# Reviewing nanobody designs against a RelE-like toxin

Target, a bacterial RelE-like cytotoxic translational repressor: MAYTSTVKYAPMSLVEMPEFTERAEELLSEEQCYELLTHIAQNPECGDVMPGTGGVRKLRWALAGKGKRGGARVIYYYHDRHMPILLITMYPKSAKRDLSQAEKNELKKLMPVLVTTYKSRRRGER

Starting nanobody: QVQLQESGGGLVQPGGSLRLSCTASESLSSLHKVGWYRQISGKERELVARIGIFTGRTDYSDSVKGRFTITRDNTKNTVYLQMNSLKRGDTAVYYCNAVRLRFTYSEDIWGQGTQVTVSS

The predicted pose of the binder on its target:
């Protein structure tokens, strides 16, 4: 699902990958999800780049009145302003400390493919 | 590569109880939802009970509400189905199912099934 907000500065479009959609629905109310998505769309570099992932970012996000210590991790990819931000997954800190090395390796292989595929579709179609 | 192993099926009299176990070969934290489906002879598989791994939220079919309870033990990578007040209509093969999320798709993983027979 693509998400776009209108502000004075051209906000980033968002695309939810299937895992993110399922996790966000499980962990967030509709209003909380809107707040998260708006924040990322307005601040695409707010998360820290995760080593070994090809540029995937991890954002710490507060859940239901909990501080950042009790919050969630939001995993997303920001390439540049010409491509939507890819929302990859989300998990509560209490259930998962970090992505496994296998998951990080998978992301490292996947992100260049998605960038190339997106840019090829734009050139070939539009 | 997640494997699911069911146990606890068997023969029981009406009104009796059984507890099914489903043990995953990996941490439950790698899974989204784990639950039980059953296949009554001549019918399609139907949901019995399901638990969300991160939230603990449960979902039950109407036919088992109040009689069956699903729980999890993350330290044993195991999900349990406590079946009380069993009826002849509960006779079925019970399958453990797990939903594993991959970044671009979801995957259903199935156990081999365990027979529950409620004797007449």
């Amino acid at each position: 699902m693509a998400y776009t907000s209108t502000v004075k500065y051209a906000p980033m479009s968002l695309v939810e990958m299937p895992e993110f959609t399922e996790r966000a629905e499980e962990l967030l109310s509709e209003e909380q999800c809107y707040e998260l998505l708006t924040h990322i769309a307005q601040n695409p570099e707010c998360g820290d780049v995760m080593p070994g992932t090809g540029g995937v970012r991890k954002l710490r996000w507060a859940l239901a009145g909990k501080g950042k210590r009790g919050g969630a991790r939001v995993i997303y990819y920001y390439h540049d302003r010409h491509m939507p931000i890819l929302l990859i997954t989300m998990y509560p800190k209490s259930a998962k400390r970090d992505l496994s090395q296998a998951e990080k390796n998978e992301l490292k292989k996947l992100m260049p493919v998605l960038v190339t595929t997106y840019k090829s579709r734009r050139r070939g179609e539009r | 590569q997640v494997q699911l192993q069911e146990s606890g099926g068997g023969l029981v009299q009406p009104g009796g109880s059984l507890r099914l176990s489903c043990t995953a070969s990996e941490s439950l934290s790698s899974l989204h939802k784990v639950g039980w489906y059953r296949q009554i002879s001549g019918k399609e598989r139907e949901l019995v009970a399901r638990i969300g791994i991160f939230t603990g939220r449960t979902d039950y079919s109407d036919s088992v509400k109040g009689r069956f309870t699903i729980t999890r033990d993350n330290t044993k990578n195991t999900v349990y189905l406590q079946m009380n007040s069993l009826k002849r209509g509960d006779t079925a093969v019970y399958y453990c199912n797990a939903v594993r999320l991959r970044f671009t798709y979801s995957e259903d993983i199935w156990g081999q099934g365990t027979q529950v027979t409620v004797s007449s």

The site is mostly helical. On the target, an acidic stretch carries Glu19, Glu22 and Glu26 alongside Arg23, while a later helical segment carries Glu103, Glu106, Leu107, Leu110 and Leu114. Ile88 contributes from a strand.

All structures and effects on binding are computational estimates, with no experimental test behind them. Residues are numbered sequentially along each chain, without an antibody numbering scheme. The starting nanobody, which has no reliable modeled pose, serves as the first lead.

## 1. Binder positions 31, 55 and 103

Leu31→Tyr/Thr55→Ile/Phe103→Tyr, spread across CDR1, CDR2 and CDR3, ranks worse than the starting design. The changes add an aromatic ring, replace a small polar side chain and put a hydroxyl on an existing ring. Neither design docks reliably, so contacts cannot explain the decline, and none of the changes is kept.

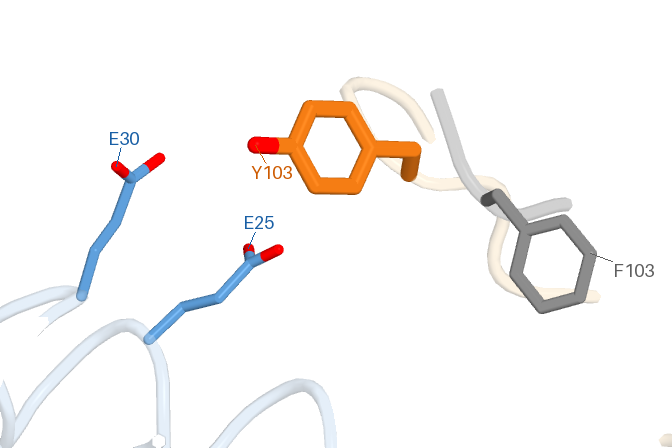
Phe103→Tyr with target Glu25 and Glu30, the old binder laid onto the new pose; close-ups show the old side chain in gray, the new in orange and target residues in blue. In every panel, a dashed line is a polar contact in that particular model; only those that persist from model to model count as bonds in the text.

## 2. Binder positions 52, 54, 102 and 103

Gly52→Lys/Phe54→Leu/Arg102→Thr/Phe103→Tyr ranks about level with the starting design. The mutant gains a positive charge in CDR2 and loses one in CDR3, but its placement remains uncertain. The lead is unchanged.

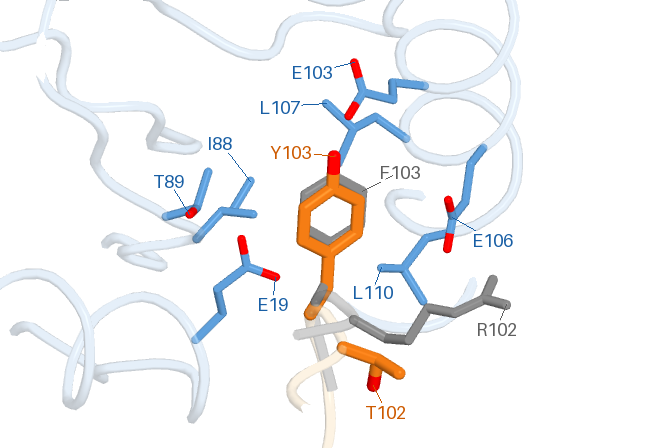
Phe103→Tyr and Arg102→Thr with target Glu19, Ile88, Glu103, Glu106 and Leu107.

## 3. Binder position 54

Phe54→Met, in CDR2, leaves predicted affinity essentially unchanged. Trading a rigid ring for a flexible hydrophobic chain still yields no dependable pose, so the result says little about this position's needs. Phe54 stays.

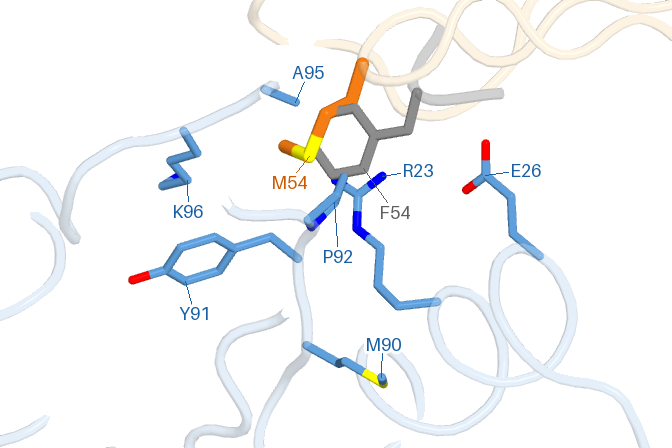
Phe54→Met with target Arg23, Glu26, Tyr91, Pro92 and Ala95.

## 4. Binder position 103

Phe103→Val, in CDR3, is a poorer predicted binder. Valine is hydrophobic but much shorter than phenylalanine. Size may therefore matter here, although there is no trustworthy pose to confirm it, and the change is dropped.

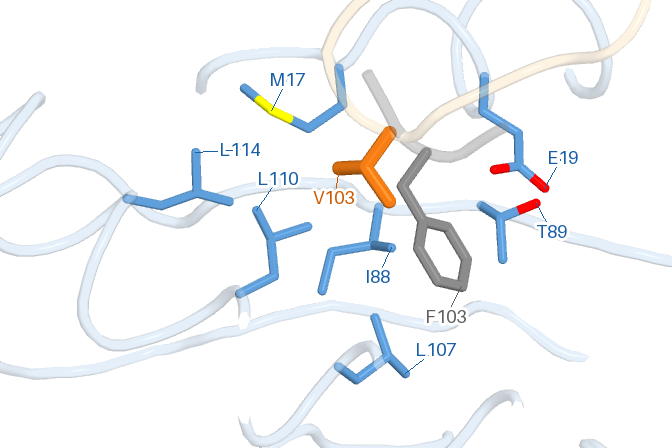
Phe103→Val with target Glu19, Ile88, Leu107 and Leu110.

## 5. Binder position 53

With Ile53→Arg in CDR2, predicted affinity decreases. A positive charge might seem suited to an acidic site, but this one produces no settled pose and no contacts to interpret. The starting design remains the lead.

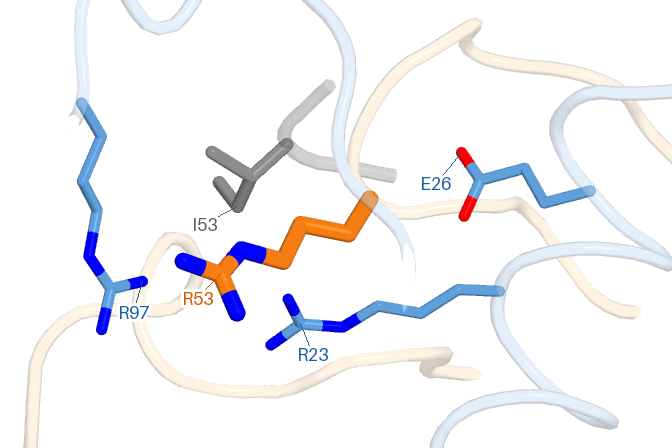
Ile53→Arg with target Arg23, Glu26 and Arg97.

## 6. Binder position 105

Tyr105→Ile, in CDR3, is predicted to bind far more tightly and becomes the current lead. Ile105 makes no persistent contact with the target, so its own interactions do not explain the gain. The smaller, β-branched side chain may favor a loop shape that presents its neighbors well.

The nanobody now has a defined pose. Its Phe103 lies against target Ile88, Leu107, Glu103 and Glu106 and hydrogen-bonds through its backbone to target Glu19. Binder Arg102 forms a salt bridge with target Glu106.

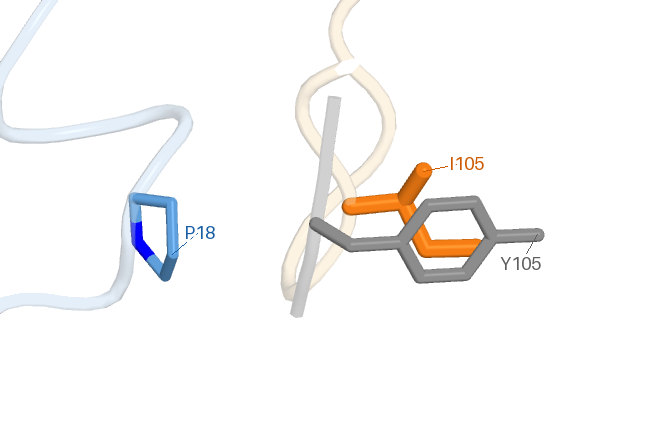
Tyr105→Ile with target Pro18.

## 7. Binder position 103

Phe103→Tyr, made alone in CDR3, is expected to reduce affinity sharply. The phenylalanine supplies ring packing and backbone hydrogen bonds, and with tyrosine the whole pose becomes uncertain. An added hydroxyl needs room and a polar partner, which this particular lead may not provide. The change is not kept.

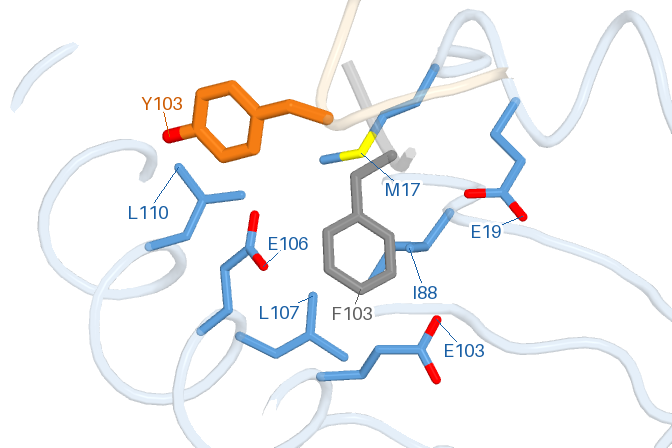
Phe103→Tyr with target Glu19, Ile88, Leu107 and Leu110, the mutant laid onto the earlier design's pose.

## 8. Binder positions 33, 103 and 106

Lys33→Arg/Phe103→Tyr/Ser106→Lys, in CDR1 and CDR3, ranks far worse. Binder Lys33 and Ser106 have no lasting target contacts in the current lead, and the mutant has no reliable pose. Since the tyrosine alone causes a similar loss, the other changes cannot be judged. The lead stands.

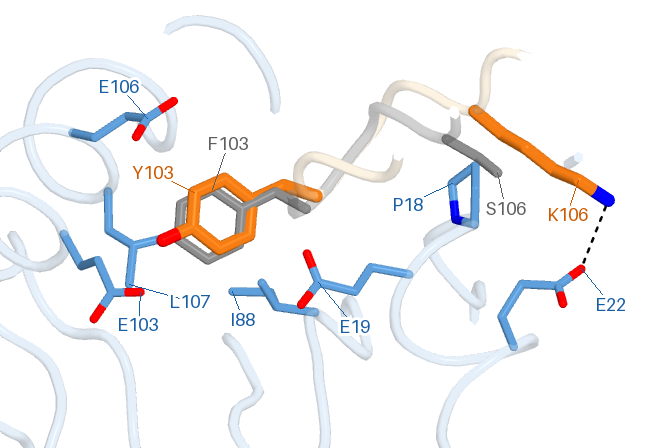
Phe103→Tyr and Ser106→Lys with target Pro18, Glu19, Glu22, Ile88 and Leu107.

## 9. Binder position 102

Arg102→Gly, in CDR3, is a much poorer predicted binder. The salt bridge to target Glu106 disappears, along with any well-defined pose. Glycine offers no side chain to that carboxylate and may also loosen the backbone beside binder Phe103. Either could explain the loss, and Arg102 stays.

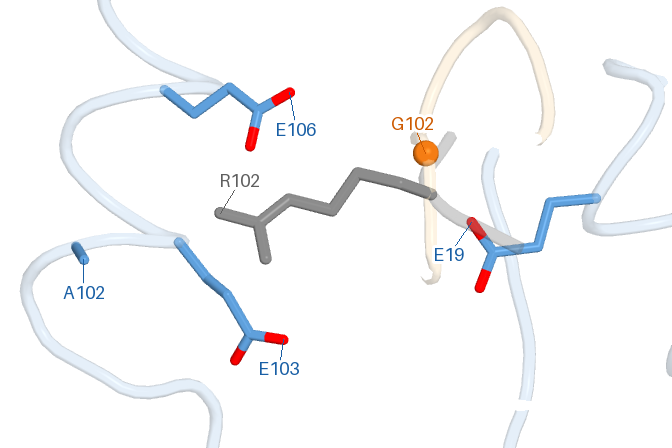
Arg102→Gly with target Glu19, Ala102, Glu103 and Glu106.

## 10. Binder positions 52, 54 and 106

Gly52→Leu/Phe54→Glu/Ser106→Lys, in CDR2 and CDR3, is expected to enhance affinity and becomes the current lead. Binder Leu52 rests against target Glu26, which glycine only grazed. Binder Glu54 gives up the phenylalanine's broad packing, including that on target Tyr91 and Pro92, and its backbone hydrogen bond to target Glu26, but forms a salt bridge with target Arg23. Binder Lys106 pairs with target Glu22, where serine had no steady contact.

Nearby, binder Lys33 gains salt bridges to target Glu22 and Glu26, while binder Leu31 and Thr55 lose backbone hydrogen bonds. Better charge matching plausibly outweighs the losses, though no single change can take the credit.

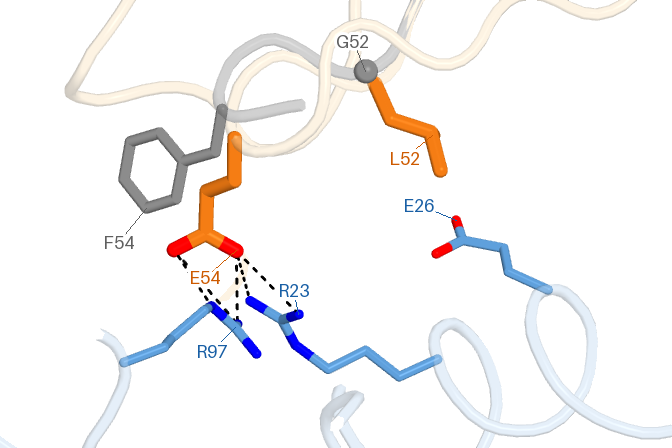
Phe54→Glu and Gly52→Leu with target Arg23, Glu26 and Arg97, the old binder laid onto the new pose.

## 11. Binder position 103

Phe103→His, in CDR3, is predicted to bind far more weakly. Histidine keeps the backbone hydrogen bonds to target Glu19, adds another bond to it, and still touches target Ile88, Leu107 and Leu110. However, packing on target Glu103 and Glu106 is lost, as is binder Arg102's salt bridge to the latter. A smaller, more polar ring probably suits the hydrophobic patch less well, despite the extra hydrogen bond. Phe103 stays.

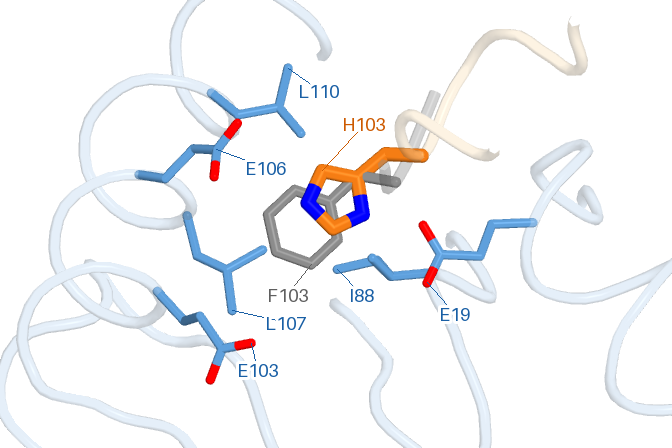
Phe103→His with target Glu19, Ile88, Leu107 and Leu110.

## 12. Binder position 52

Leu52→Tyr, in CDR2, makes little difference to predicted affinity. Both side chains lie against target Glu26. Binder Thr55 gains a hydrogen bond to that glutamate, while binder His32 and Lys33 lose their polar links to it. Packing also shifts, with binder Leu101 reaching target Arg23 and binder Thr104 leaving target Leu114. These exchanges appear to cancel, and Leu52 is retained.

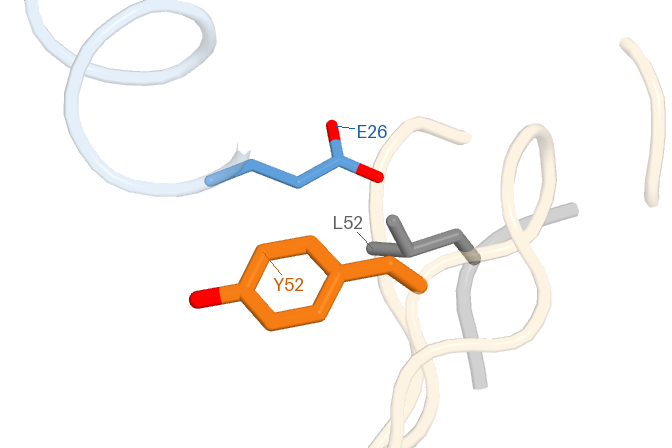
Leu52→Tyr with target Glu26.

## 13. Binder positions 32, 54, 102 and 103

For His32→Asp/Glu54→Tyr/Arg102→Gln/Phe103→Asn, spanning all the CDRs, predicted affinity decreases steeply. The mutant has no dependable pose. Aspartate puts a negative charge where histidine hydrogen-bonded to target Glu26. Tyrosine and glutamine cannot preserve the salt bridges to target Arg23, Glu103 and Glu106, and asparagine removes the ring from the hydrophobic patch. Any of these could contribute, and none is kept.

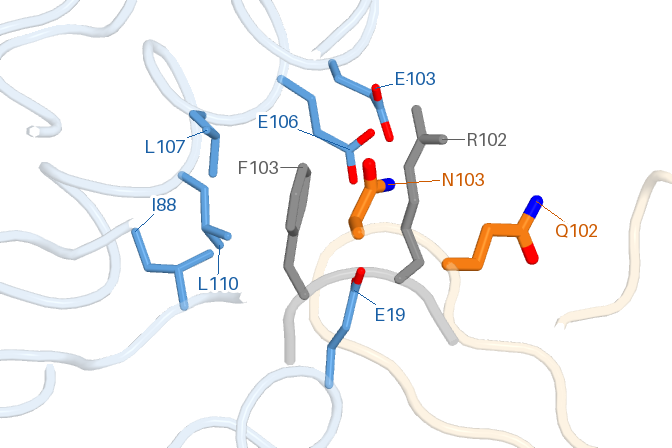
Phe103→Asn and Arg102→Gln with target Glu19, Ile88, Glu103, Glu106 and Leu107, the mutant laid onto the earlier design's pose.

## 14. Binder positions 32, 50, 102 and 103

His32→Phe/Arg50→Lys/Arg102→His/Phe103→Tyr, spanning all the CDRs, is a better predicted binder and becomes the current lead. Binder Phe32 loses histidine's hydrogen bond to target Glu26 but covers target Glu22 as well as Arg23 and Glu26. Binder Lys50 forms a salt bridge with target Glu26, which arginine scarcely reached, although binder Asp59 now sits near that like charge.

Binder His102 replaces the salt bridges to target Glu103 and Glu106 with a hydrogen bond to the latter. Binder Tyr103 no longer rests on those glutamates, but keeps the backbone bonds to target Glu19 and the packing on target Ile88, Leu107 and Leu110. The tyrosine that was so costly in mutant 7 is accommodated here, which suggests a dependence on its surroundings without showing that it drives the gain.

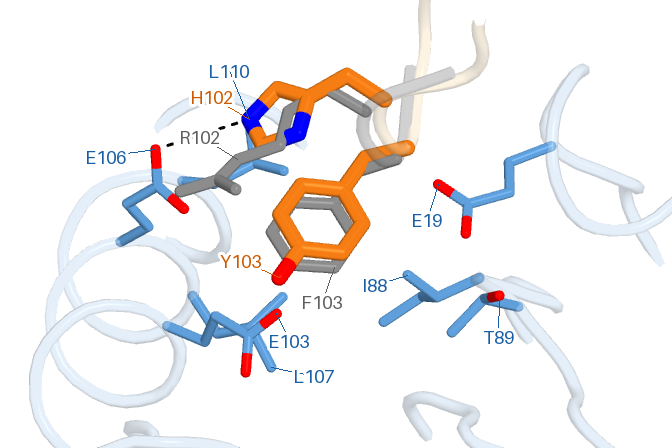
Phe103→Tyr and Arg102→His with target Glu19, Ile88, Glu106, Leu107 and Leu110.

## 15. Binder positions 54, 103 and 106

Glu54→Gln/Tyr103→Phe/Lys106→Ser, in CDR2 and CDR3, is expected to reduce affinity. Binder Gln54 still touches target Ala95 but loses the salt bridge to target Arg23, and binder Ser106 only brushes target Pro18 and Glu22. Binder Phe103 regains target Glu103 and Glu106 while leaving Leu110. The missing charge pairs are a likely cause, in line with mutant 10, although they are not tested separately. The current lead holds.

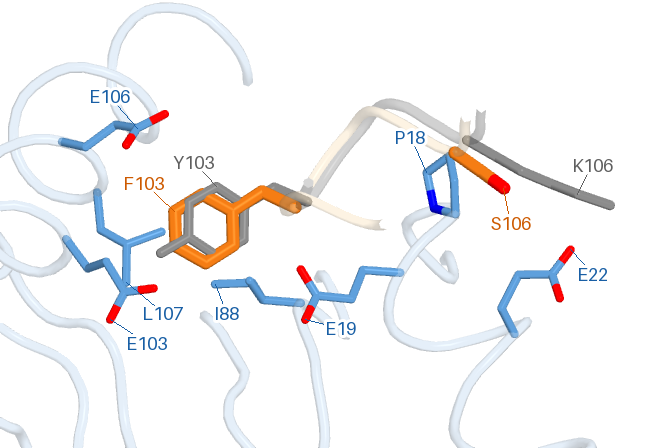
Tyr103→Phe and Lys106→Ser with target Pro18, Glu19, Glu22, Ile88 and Leu107.

## 16. Binder positions 102, 103 and 105

His102→Arg/Tyr103→Phe/Ile105→Ala, all in CDR3, ranks worse and is not kept. Binder Arg102 loses histidine's bond to target Glu106 and only skims target Glu19. Binder Phe103 packs more widely but lacks the backbone-to-backbone hydrogen bond with target Glu19. Binder Ala105, like isoleucine, hardly meets target Pro18. The loop may be seated less well, though the responsible change cannot be singled out.

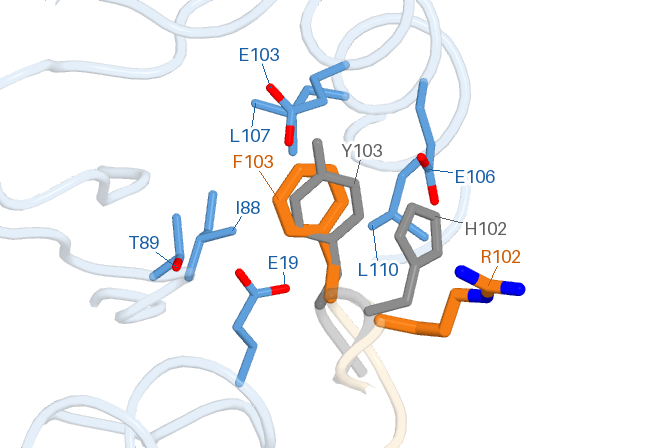
Tyr103→Phe and His102→Arg with target Glu19, Ile88, Glu103, Glu106 and Leu107.

## The resulting design

Mutant 14 is the best design overall, ranking far above the start with a confidently modeled interface. It carries His32→Phe/Arg50→Lys/Gly52→Leu/Phe54→Glu/Arg102→His/Phe103→Tyr/Tyr105→Ile/Ser106→Lys.

Final nanobody: QVQLQESGGGLVQPGGSLRLSCTASESLSSLFKVGWYRQISGKERELVAKILIETGRTDYSDSVKGRFTITRDNTKNTVYLQMNSLKRGDTAVYYCNAVRLHYTIKEDIWGQGTQVTVSS

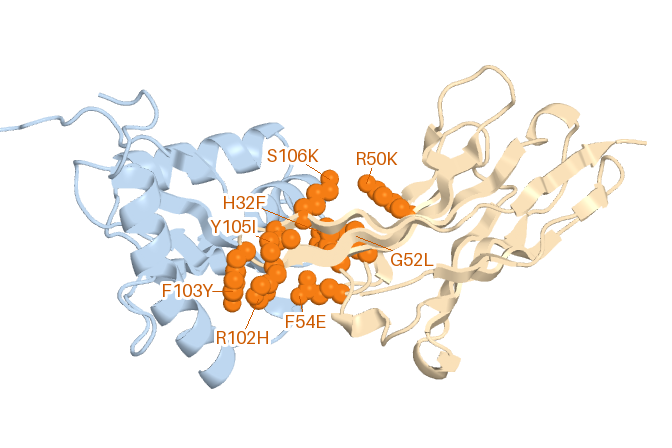
The whole final complex, with the target in pale blue, the binder in pale orange and side chains that differ from the start as orange spheres.

## What this target wants

The predictions favor a large aromatic residue at binder position 103, lying on target Ile88, Leu107 and Leu110 with its backbone bonded to target Glu19. The choice between phenylalanine and tyrosine appears to depend on the rest of the binder. Position 102 is best served by a side chain that reaches target Glu106, as arginine or histidine can. At position 105, isoleucine in place of tyrosine gives the only large predicted gain from a single change, apparently indirectly.

Around the acidic helix, the models favor matched charges: binder Lys33 and Lys106 at target Glu22, binder Lys33, Lys50 and Arg57 at target Glu26, and binder Glu54 at target Arg23. Binder Phe32 and Leu52 add packing there, with tyrosine about as good at 52. Support for these choices comes mainly from combined changes and modeled contacts.

The predictions argue against small or strongly polar residues at binder position 103, glycine at 102 and tyrosine at 105. Less directly, they disfavor an acid at 32 and the loss of the charges at 54 and 106.